A tyrosine on one of the target's helices is the landmark of this site, surrounded by side chains of the starting binder. The target is a DUF2478 domain-containing protein from Hyphomicrobiales, and the binder is a helical minibinder of 94 residues. All structures, and all judgments of whether binding rises or falls, are computed rather than measured.

Target sequence: MRRLITIFQDILARDQAKAGHGIYIASKTVHAPRWRGVRAGGVPIISTWIDEAGAGETACFRDLWRRCVAEAARSGALIVYREPGEVLKGAFVEVGAALASQVPVFAVGCRDLSFGHHALVTHCDTIERAFNAAIGRAYLARCAEREAR

Starting binder: NEDEEKYEANLKAAKELLEALRAILEFAKENKENEEILKELRKIRKGLWEKAFPVLDALMAVPVPPEEKKIKEEVALEIFSVLISFIFVVSGDN

Backbone model:
């Protein structure tokens, strides 16, 4: 079982010696239980904020934002998830951290936002497609890399 | 030839896995409101990944011409899609 998490992390550690690992999910905090469930299913979500949101109060915002920025910047992929009518604020800080660190971003519900024009942003119609792009296409890219060697 | 026979066997195995995963997904969807069933389905989530990766690795390891590469990649992506959909259907809070 613990080998499954390692396999996903290896898949996401694509082309670089210090390439990021895992998926950073950025969204409104109301969605944290959903992300905890997806992580429990074996998907390597590395966002620590999902353990605090809806489960208790964040003890220190300085520590929270230090962790969120660092985790986003070190991820193998960032998924930003926005439902209709939601207004994201903190999630865009994490998007910026990822983009500055050359982390690919997969965006759901963000087609009307200007950051979506950035070359590293891919628009996905559903959250499932965003996860498939972050995991399945990374797996295929890794397979192609091994074949080329 | 050996590569062609290995590829055909591995592709067949991957398509059989995909059909089995689709059946599991449909069962989960039919029982989306039945917590007793969902609780049991949550137990198999990681095992499905562990079963899928060896099949995917075998399929992707066989070198094939460009026209066949698109086919094996589409099968692999669909397997990931069904697994991810299954996780979203059965996963609850925490």
């Amino acid at each position: 079982m613990r080998r499954l998490i390692t396999i996903f992390q290896d898949i996401l550690a694509r082309d670089q010696a210090k390439a990021g690992h895992g998926i950073y999910i950025a969204s409104k905090t109301v969605h944290a239980p959903r992300w905890r469930g997806v992580r429990a299913g074996g998907v390597p979500i590395i966002s620590t904020w999902i353990d605090e949101a809806g489960a208790g109060e964040t003890a220190c915002f300085r520590d929270l934002w230090r962790r969120c920025v660092a985790e986003a910047a070190r991820s193998g992929a960032l998924i930003v998830y926005r439902e209709p009518g939601e207004v994201l604020k903190g999630a865009f800080v994490e998007v910026g951290a990822a983009l500055a660190s050359q982390v690919p971003v997969f965006a759901v519900g963000c087609r009307d936002l200007s950051f979506g024009h950035h070359a590293l942003v891919t628009h996905c119609d559903t959250i499932e497609r965003a996860f498939n792009a972050a995991i399945g296409r990374a797996y295929l890219a890794r397979c192609a890399e091994r074949e080329a060697r | 030839n050996e590569d062609e026979e290995k590829y055909e066997a591995n592709l067949k195995a991957a398509k059989e896995l995909l059909e089995a995963l689709r059946a599991i997904l449909e069962f989960a969807k039919e029982n989306k409101e039945n917590e007793e069933i969902l609780k049991e389905l949550r137990k198999i989530r990681k095992g499905l990944w562990e079963k899928a990766f060896p099949v995917l690795d075998a399929l992707m390891a066989v070198p094939v011409p460009p026209e066949e590469k698109k086919i094996k990649e589409e099968v692999a992506l669909e397997i990931f899609s069904v697994l991810i959909s299954f996780i979203f259907v059965v996963s609850g809070d925490n």

That tyrosine, target Y139, meets binder F53, L56, D57, M60 and F80. Binder helix 2 also reaches the target's N-terminal residues, while helix 3 lies along target E128 to L140 and touches G37, V38 and G41. Each trial mutates the baseline, the best binder so far.

## Trial 1

Swap in E50Y, F53M, I84H and D93Y and the binder is predicted to end up far weaker. No reliable pose emerges, so only the old contacts can be read. Binder F53 lay among target L4, I7, F8, I11 and Y139, and I84 against E128, F131 and N132. A polar histidine may suit the latter spot poorly, though the mutations cannot be separated.

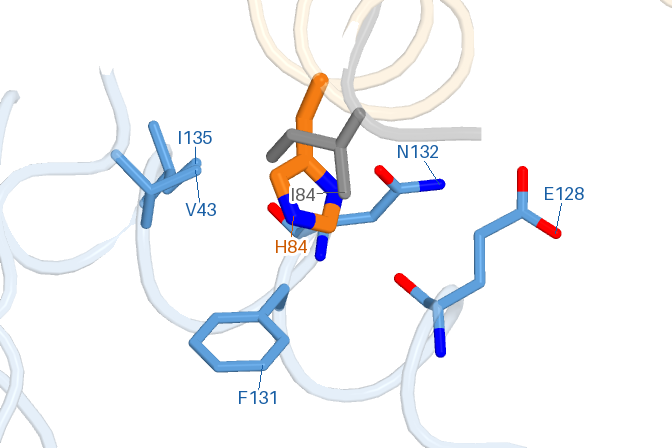
Binder I84H beside target E128, F131 and N132, with the old side chain gray, the new one orange and target residues blue. Dashes in these pictures mark polar contacts in a single prediction; a bond that most other predictions lack is treated as absent in the text.

## Trial 2

Per the model, binding after F53S, E73D, L77F and F88M moves sharply downward. Of its hydrophobic cluster, binder position 53 keeps only target L4. The shorter D73 hardly reaches target L140, F77 trades G136 and L140 for N132, and M88 loses R34 and W35. Thinner nonpolar packing is a plausible cause.

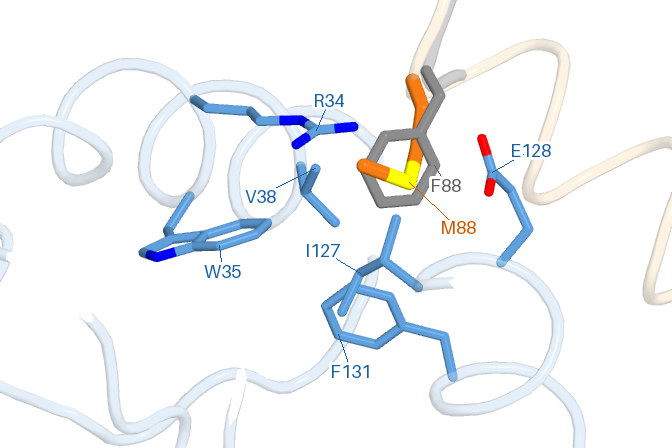
Binder F88M with target R34, W35, V38, I127, E128 and F131.

## Trial 3

Engineered into the baseline, K46N, M60V and N94W greatly loosen predicted binding. Binder position 46 leaves target M1 and L4, and the short V60 keeps Y139 but exchanges L140 and C143 for R146. The binder shifts, and its D57 loses a backbone hydrogen bond to target Y139. New contacts, including binder W94 on target R34 and V38, apparently do not compensate.

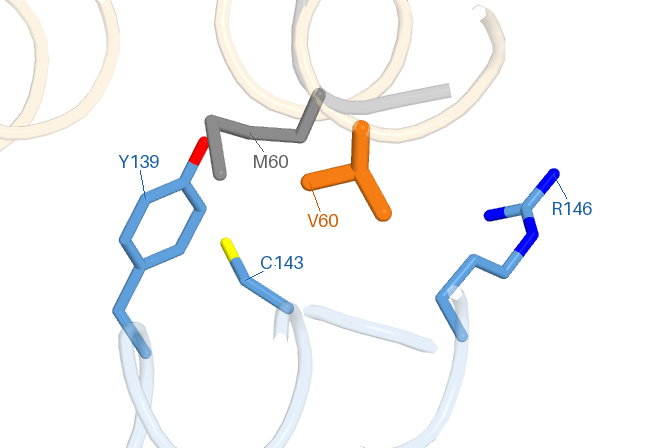
Binder M60V near target Y139, C143 and R146, with the old binder laid onto the new pose.

## Trial 4

The binder is changed by L77F, I87F and F88E. What follows for predicted binding is severe impairment, with no dependable pose. Binder L77 had covered target G136 and L140, and I87 had covered V38 and G41. Glutamate at 88 would put a charge against target I127 and F131, close to the acidic E128, which is probably unfavorable.

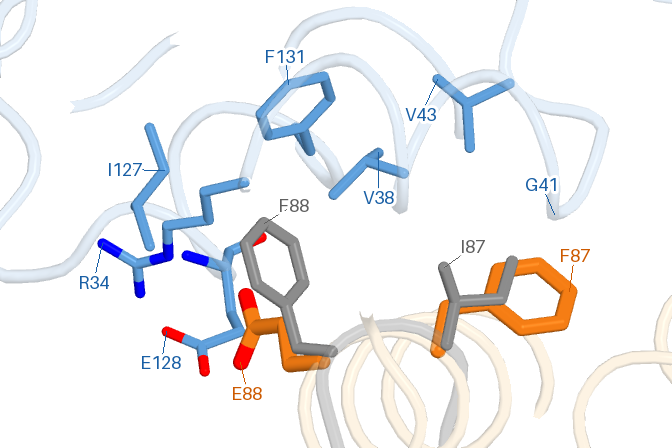
Binder F88E and I87F laid onto the earlier pose, near target V38, G41, I127, E128 and F131.

## Trial 5

With K46A, E50D, M60E and L77V, computed binding is greatly diminished, and the binder cannot be placed with confidence. Binder M60 and L77 both rested on target L140. Charging one and shortening the other may uncover that patch, while alanine at 46 lacks the lysine's reach toward target M1 and L4.

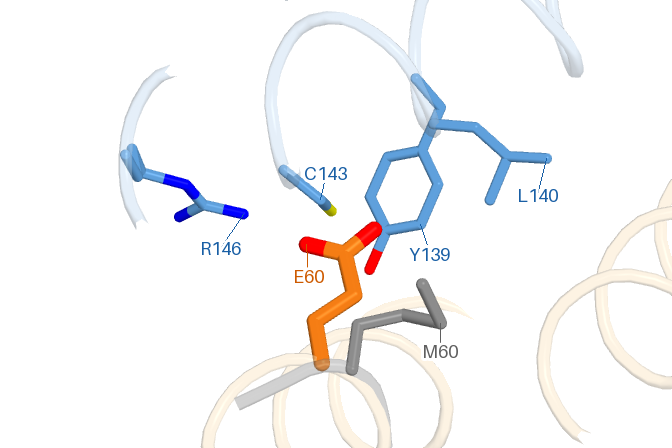
Binder M60E laid onto the earlier pose, beside target Y139, L140 and C143.

## Trial 6

Swap in K46Q, F53H and F80L and the model gives a weaker binder. Binder Q46 gains hydrogen bonds to the backbone of target R2, R3 and L4, but H53 holds no lasting contact and L80 retains only Y139. Binder L56 stops packing on that tyrosine, and D57 loses its hydrogen bonds to it. The loosened hold on target Y139 seems to outweigh the gain.

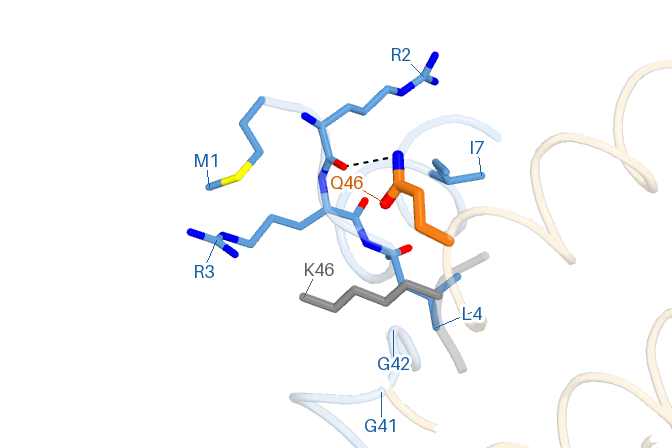
Binder K46Q beside target M1, R2, R3 and L4.

## Trial 7

Per the model, binding after R45S, W49F and F80L moves upward. The small binder S45 hydrogen-bonds to the backbone of target G41, where arginine reached G37. Binder position 49 gives up its hydrogen bond to target G41 and leaves L4 and F8 for G42, V43 and I135, while L80 packs on I135 and Y139.

The pose shifts, drawing binder F53 away from target L4, I7 and F8. Binder K46 gains a backbone-to-backbone hydrogen bond with target G41, and D57 forms salt bridges with R142 and R146. Glycine leaves the backbone exposed, so smaller binder side chains may permit a closer approach. F80L also appeared in the weaker trial 6, and no single mutation can claim the gain. All three enter the baseline.

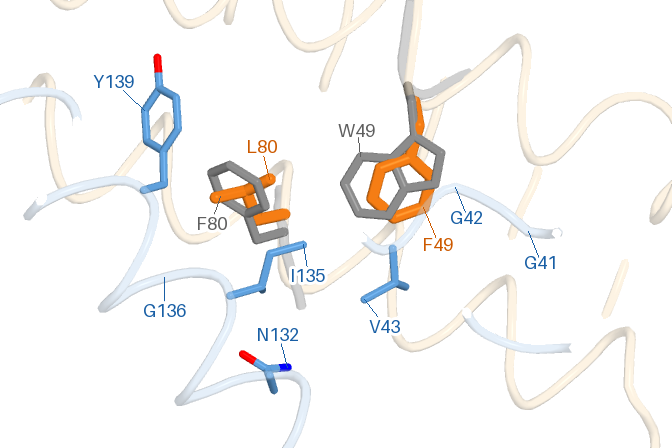
Binder W49F and F80L with target G42, V43, I135 and Y139.

## Trial 8

Introduced into this baseline, F49I, L77F, L80F and I84L markedly loosen modelled binding. Binder F77, F80 and L84 keep their predecessors' partners, but I49 abandons target G42, V43 and I135 for F8. As the pose moves, binder K46 loses its bond to target G41 and S81 its bond to N132. These losses may matter more than the packing that is retained or added.

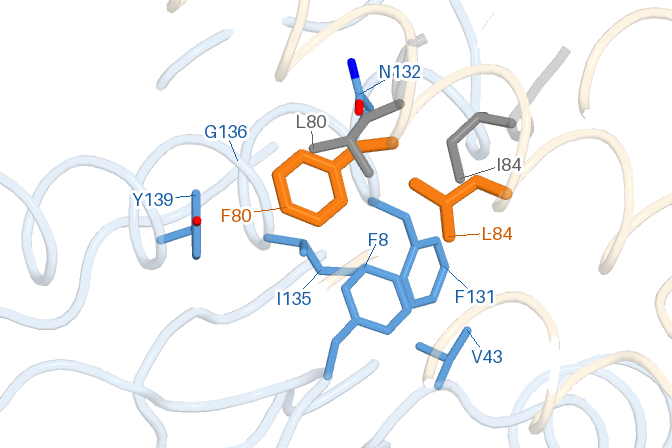
Binder I84L and L80F against target F131, N132, I135, G136 and Y139.

## Trial 9

The binder is changed by R22K, S45R, F49W and V64T. The predicted result is strong impairment. Binder positions 22 and 64 stay clear of the target. The restored R45 bonds to the backbone of target G37 instead of G41, and W49 keeps the phenylalanine's partners while adding a hydrogen bond to G41. The pose shifts, perhaps to accommodate the bulk, but the contacts alone do not explain so large a fall.

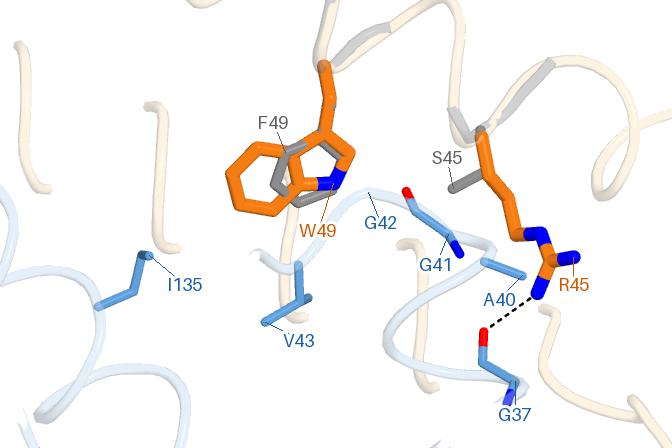
Binder F49W and S45R near target G37, G41, G42 and V43, with the old binder laid onto the new pose.

## Trial 10

With K6E, S45R and I84T, predicted binding is much diminished. Binder position 6 has no stable contact before or after. In the shifted pose, binder R45 still touches target G41, but neither it nor K46 hydrogen-bonds there, and the smaller, more polar T84 loses target I135. Both trials that restore arginine at 45 fare badly, which suggests, without isolating it, that serine fits better.

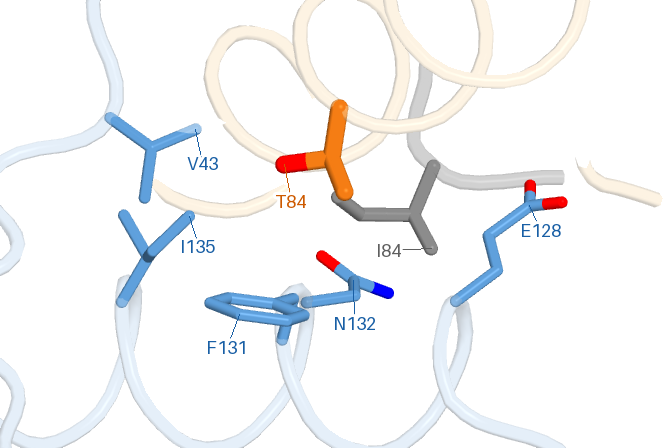
Binder I84T beside target F131, N132 and I135.

## Trial 11

Swap in F49Y, L56V, S85A and I87L and the binder is expected to end up much weaker. Binder Y49 trades target I135 for G41, while L87 moves from G41 to V38. Binder V56 still touches target Y139 but loses its backbone hydrogen bond, and A85 lacks the hydroxyl that bonded to E128. Several modest losses may be adding up.

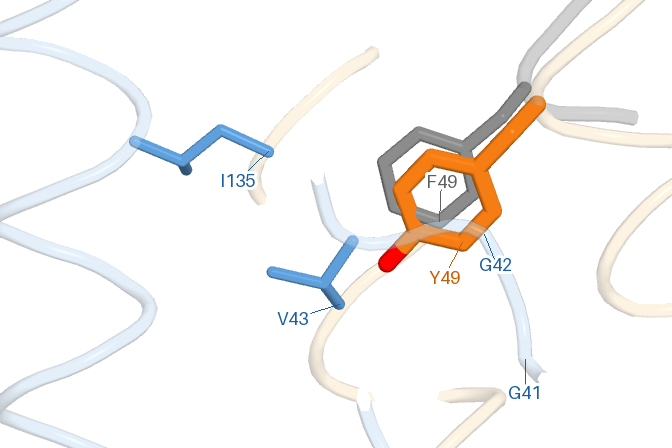
Binder F49Y with target G41, G42, V43 and I135.

## Trial 12

Per the model, binding after N10Y, A13E, A23K and I87Y moves upward. The helix 1 mutations make no sustained contact with the target. At binder position 87, isoleucine touched only target G41, whereas tyrosine spreads over G37, V38 and G41 and hydrogen-bonds to the backbone of G37 and V38. The pose adjusts, bringing binder I84 onto target V43 and D93 onto R34.

A flat ring with a hydroxyl suits such exposed backbone, making I87Y the likeliest contributor, although it is not tested alone. All four mutations are carried forward.

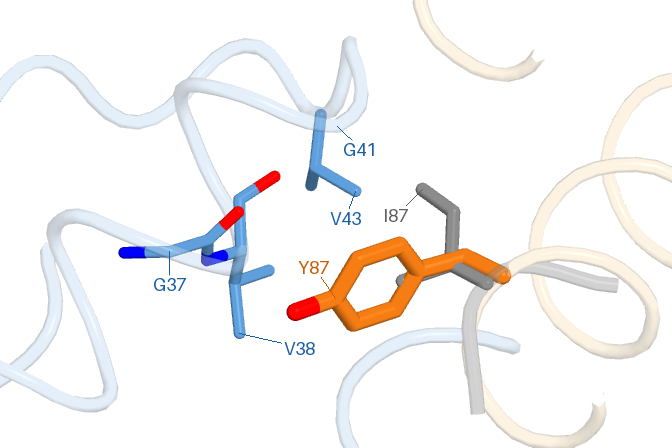
Binder I87Y against target G37, V38 and G41.

## Trial 13

Engineered into the new baseline, L56K, S85F and F88L drastically loosen predicted binding, leaving no credible pose. Lysine would replace the binder leucine on target Y139, and a bulky ring would enter where serine only grazed E128 and N132. Leucine at 88 may also cover target I127 and F131 less well than phenylalanine.

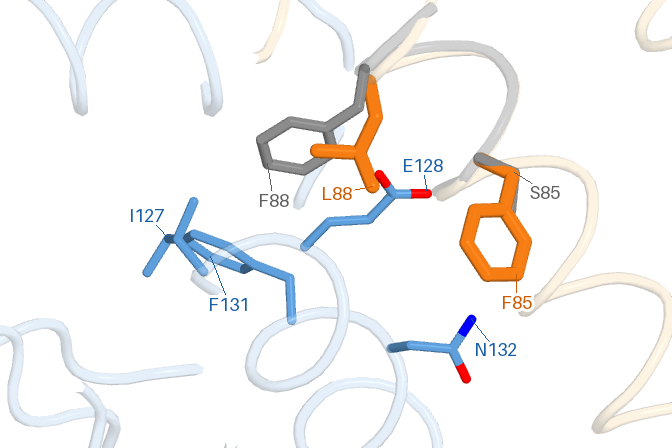
Binder F88L and S85F laid onto the earlier pose, near target I127, E128, F131 and N132.

## Trial 14

The binder is changed by F49L, D57M, L77K and L80M. What follows in the model is heavy impairment and an unresolved pose. Methionine cannot reproduce the salt bridges from binder D57 to target R142 and R146, and lysine brings a charge to target G136 and L140. Packing by binder 49 on the target's G41 to V43 stretch, and by 80 on I135 and Y139, may suffer too.

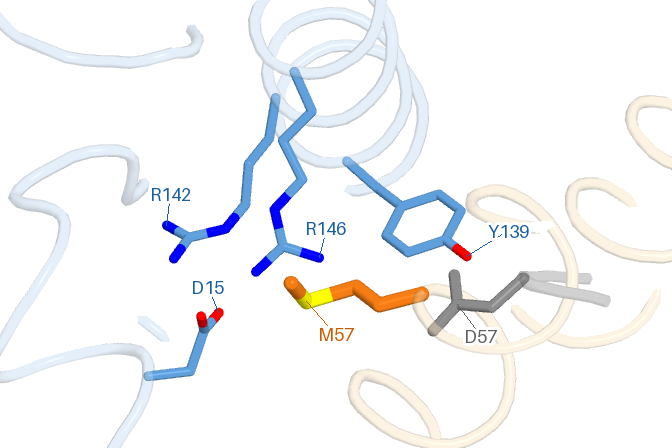
Binder D57M near target Y139, R142 and R146.

## Trial 15

With S45I, K46R and F88I, computed binding is sharply diminished, and no pose is trustworthy. Isoleucine lacks the hydroxyl of binder S45 and may crowd target G41. Arginine keeps the charge of binder K46 but alters the side chain resting on target G42, and position 88 loses the ring that lay on I127 and F131.

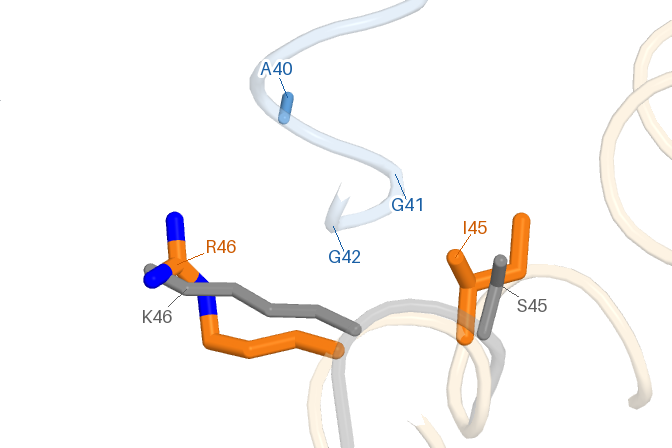
Binder K46R and S45I laid onto the earlier pose, beside target A40, G41 and G42.

## What the target asks of a binder

The best design is that of trial 12, combining N10Y, A13E, A23K, R45S, W49F, F80L and I87Y. It is predicted to bind far better than the start, with a confidently modelled interface.

Final binder: NEDEEKYEAYLKEAKELLEALRKILEFAKENKENEEILKELRKISKGLFEKAFPVLDALMAVPVPPEEKKIKEEVALEILSVLISFYFVVSGDN

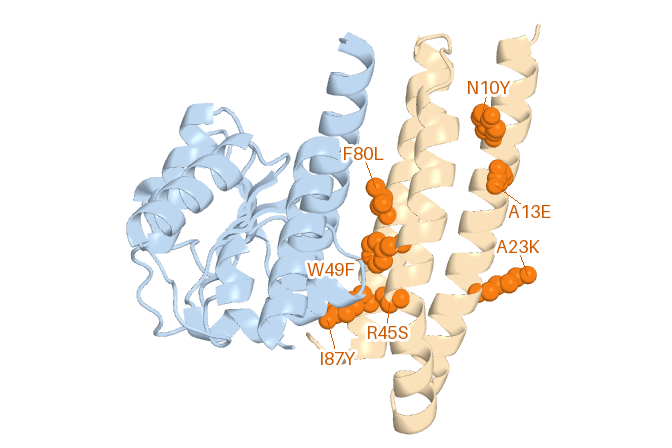
The final complex, with the target pale blue, the binder pale orange and side chains that differ from the start as orange spheres.

Because mutations always came in groups, the preferences at single positions are inferences. Along target G37 to V43, the predictions favor close contact with the backbone: a small hydrogen-bonding serine at binder 45, the backbone of K46 bonded to G41, phenylalanine at 49 and tyrosine at 87.

Around target Y139 and L140, they favor nonpolar side chains at binder F53, L56, M60, L77 and L80, continued by I84 and F88 toward target I135, F131 and I127. Polar partners complete the interface: binder D57 with target Y139, R142 and R146, S81 with N132, K69 with E147, and D93 with R34.

The predictions disfavor combinations that put bulk at binder 45, bring charged or polar groups into the nonpolar strip, remove the acid at 57, or replace the ring at 53 or 88.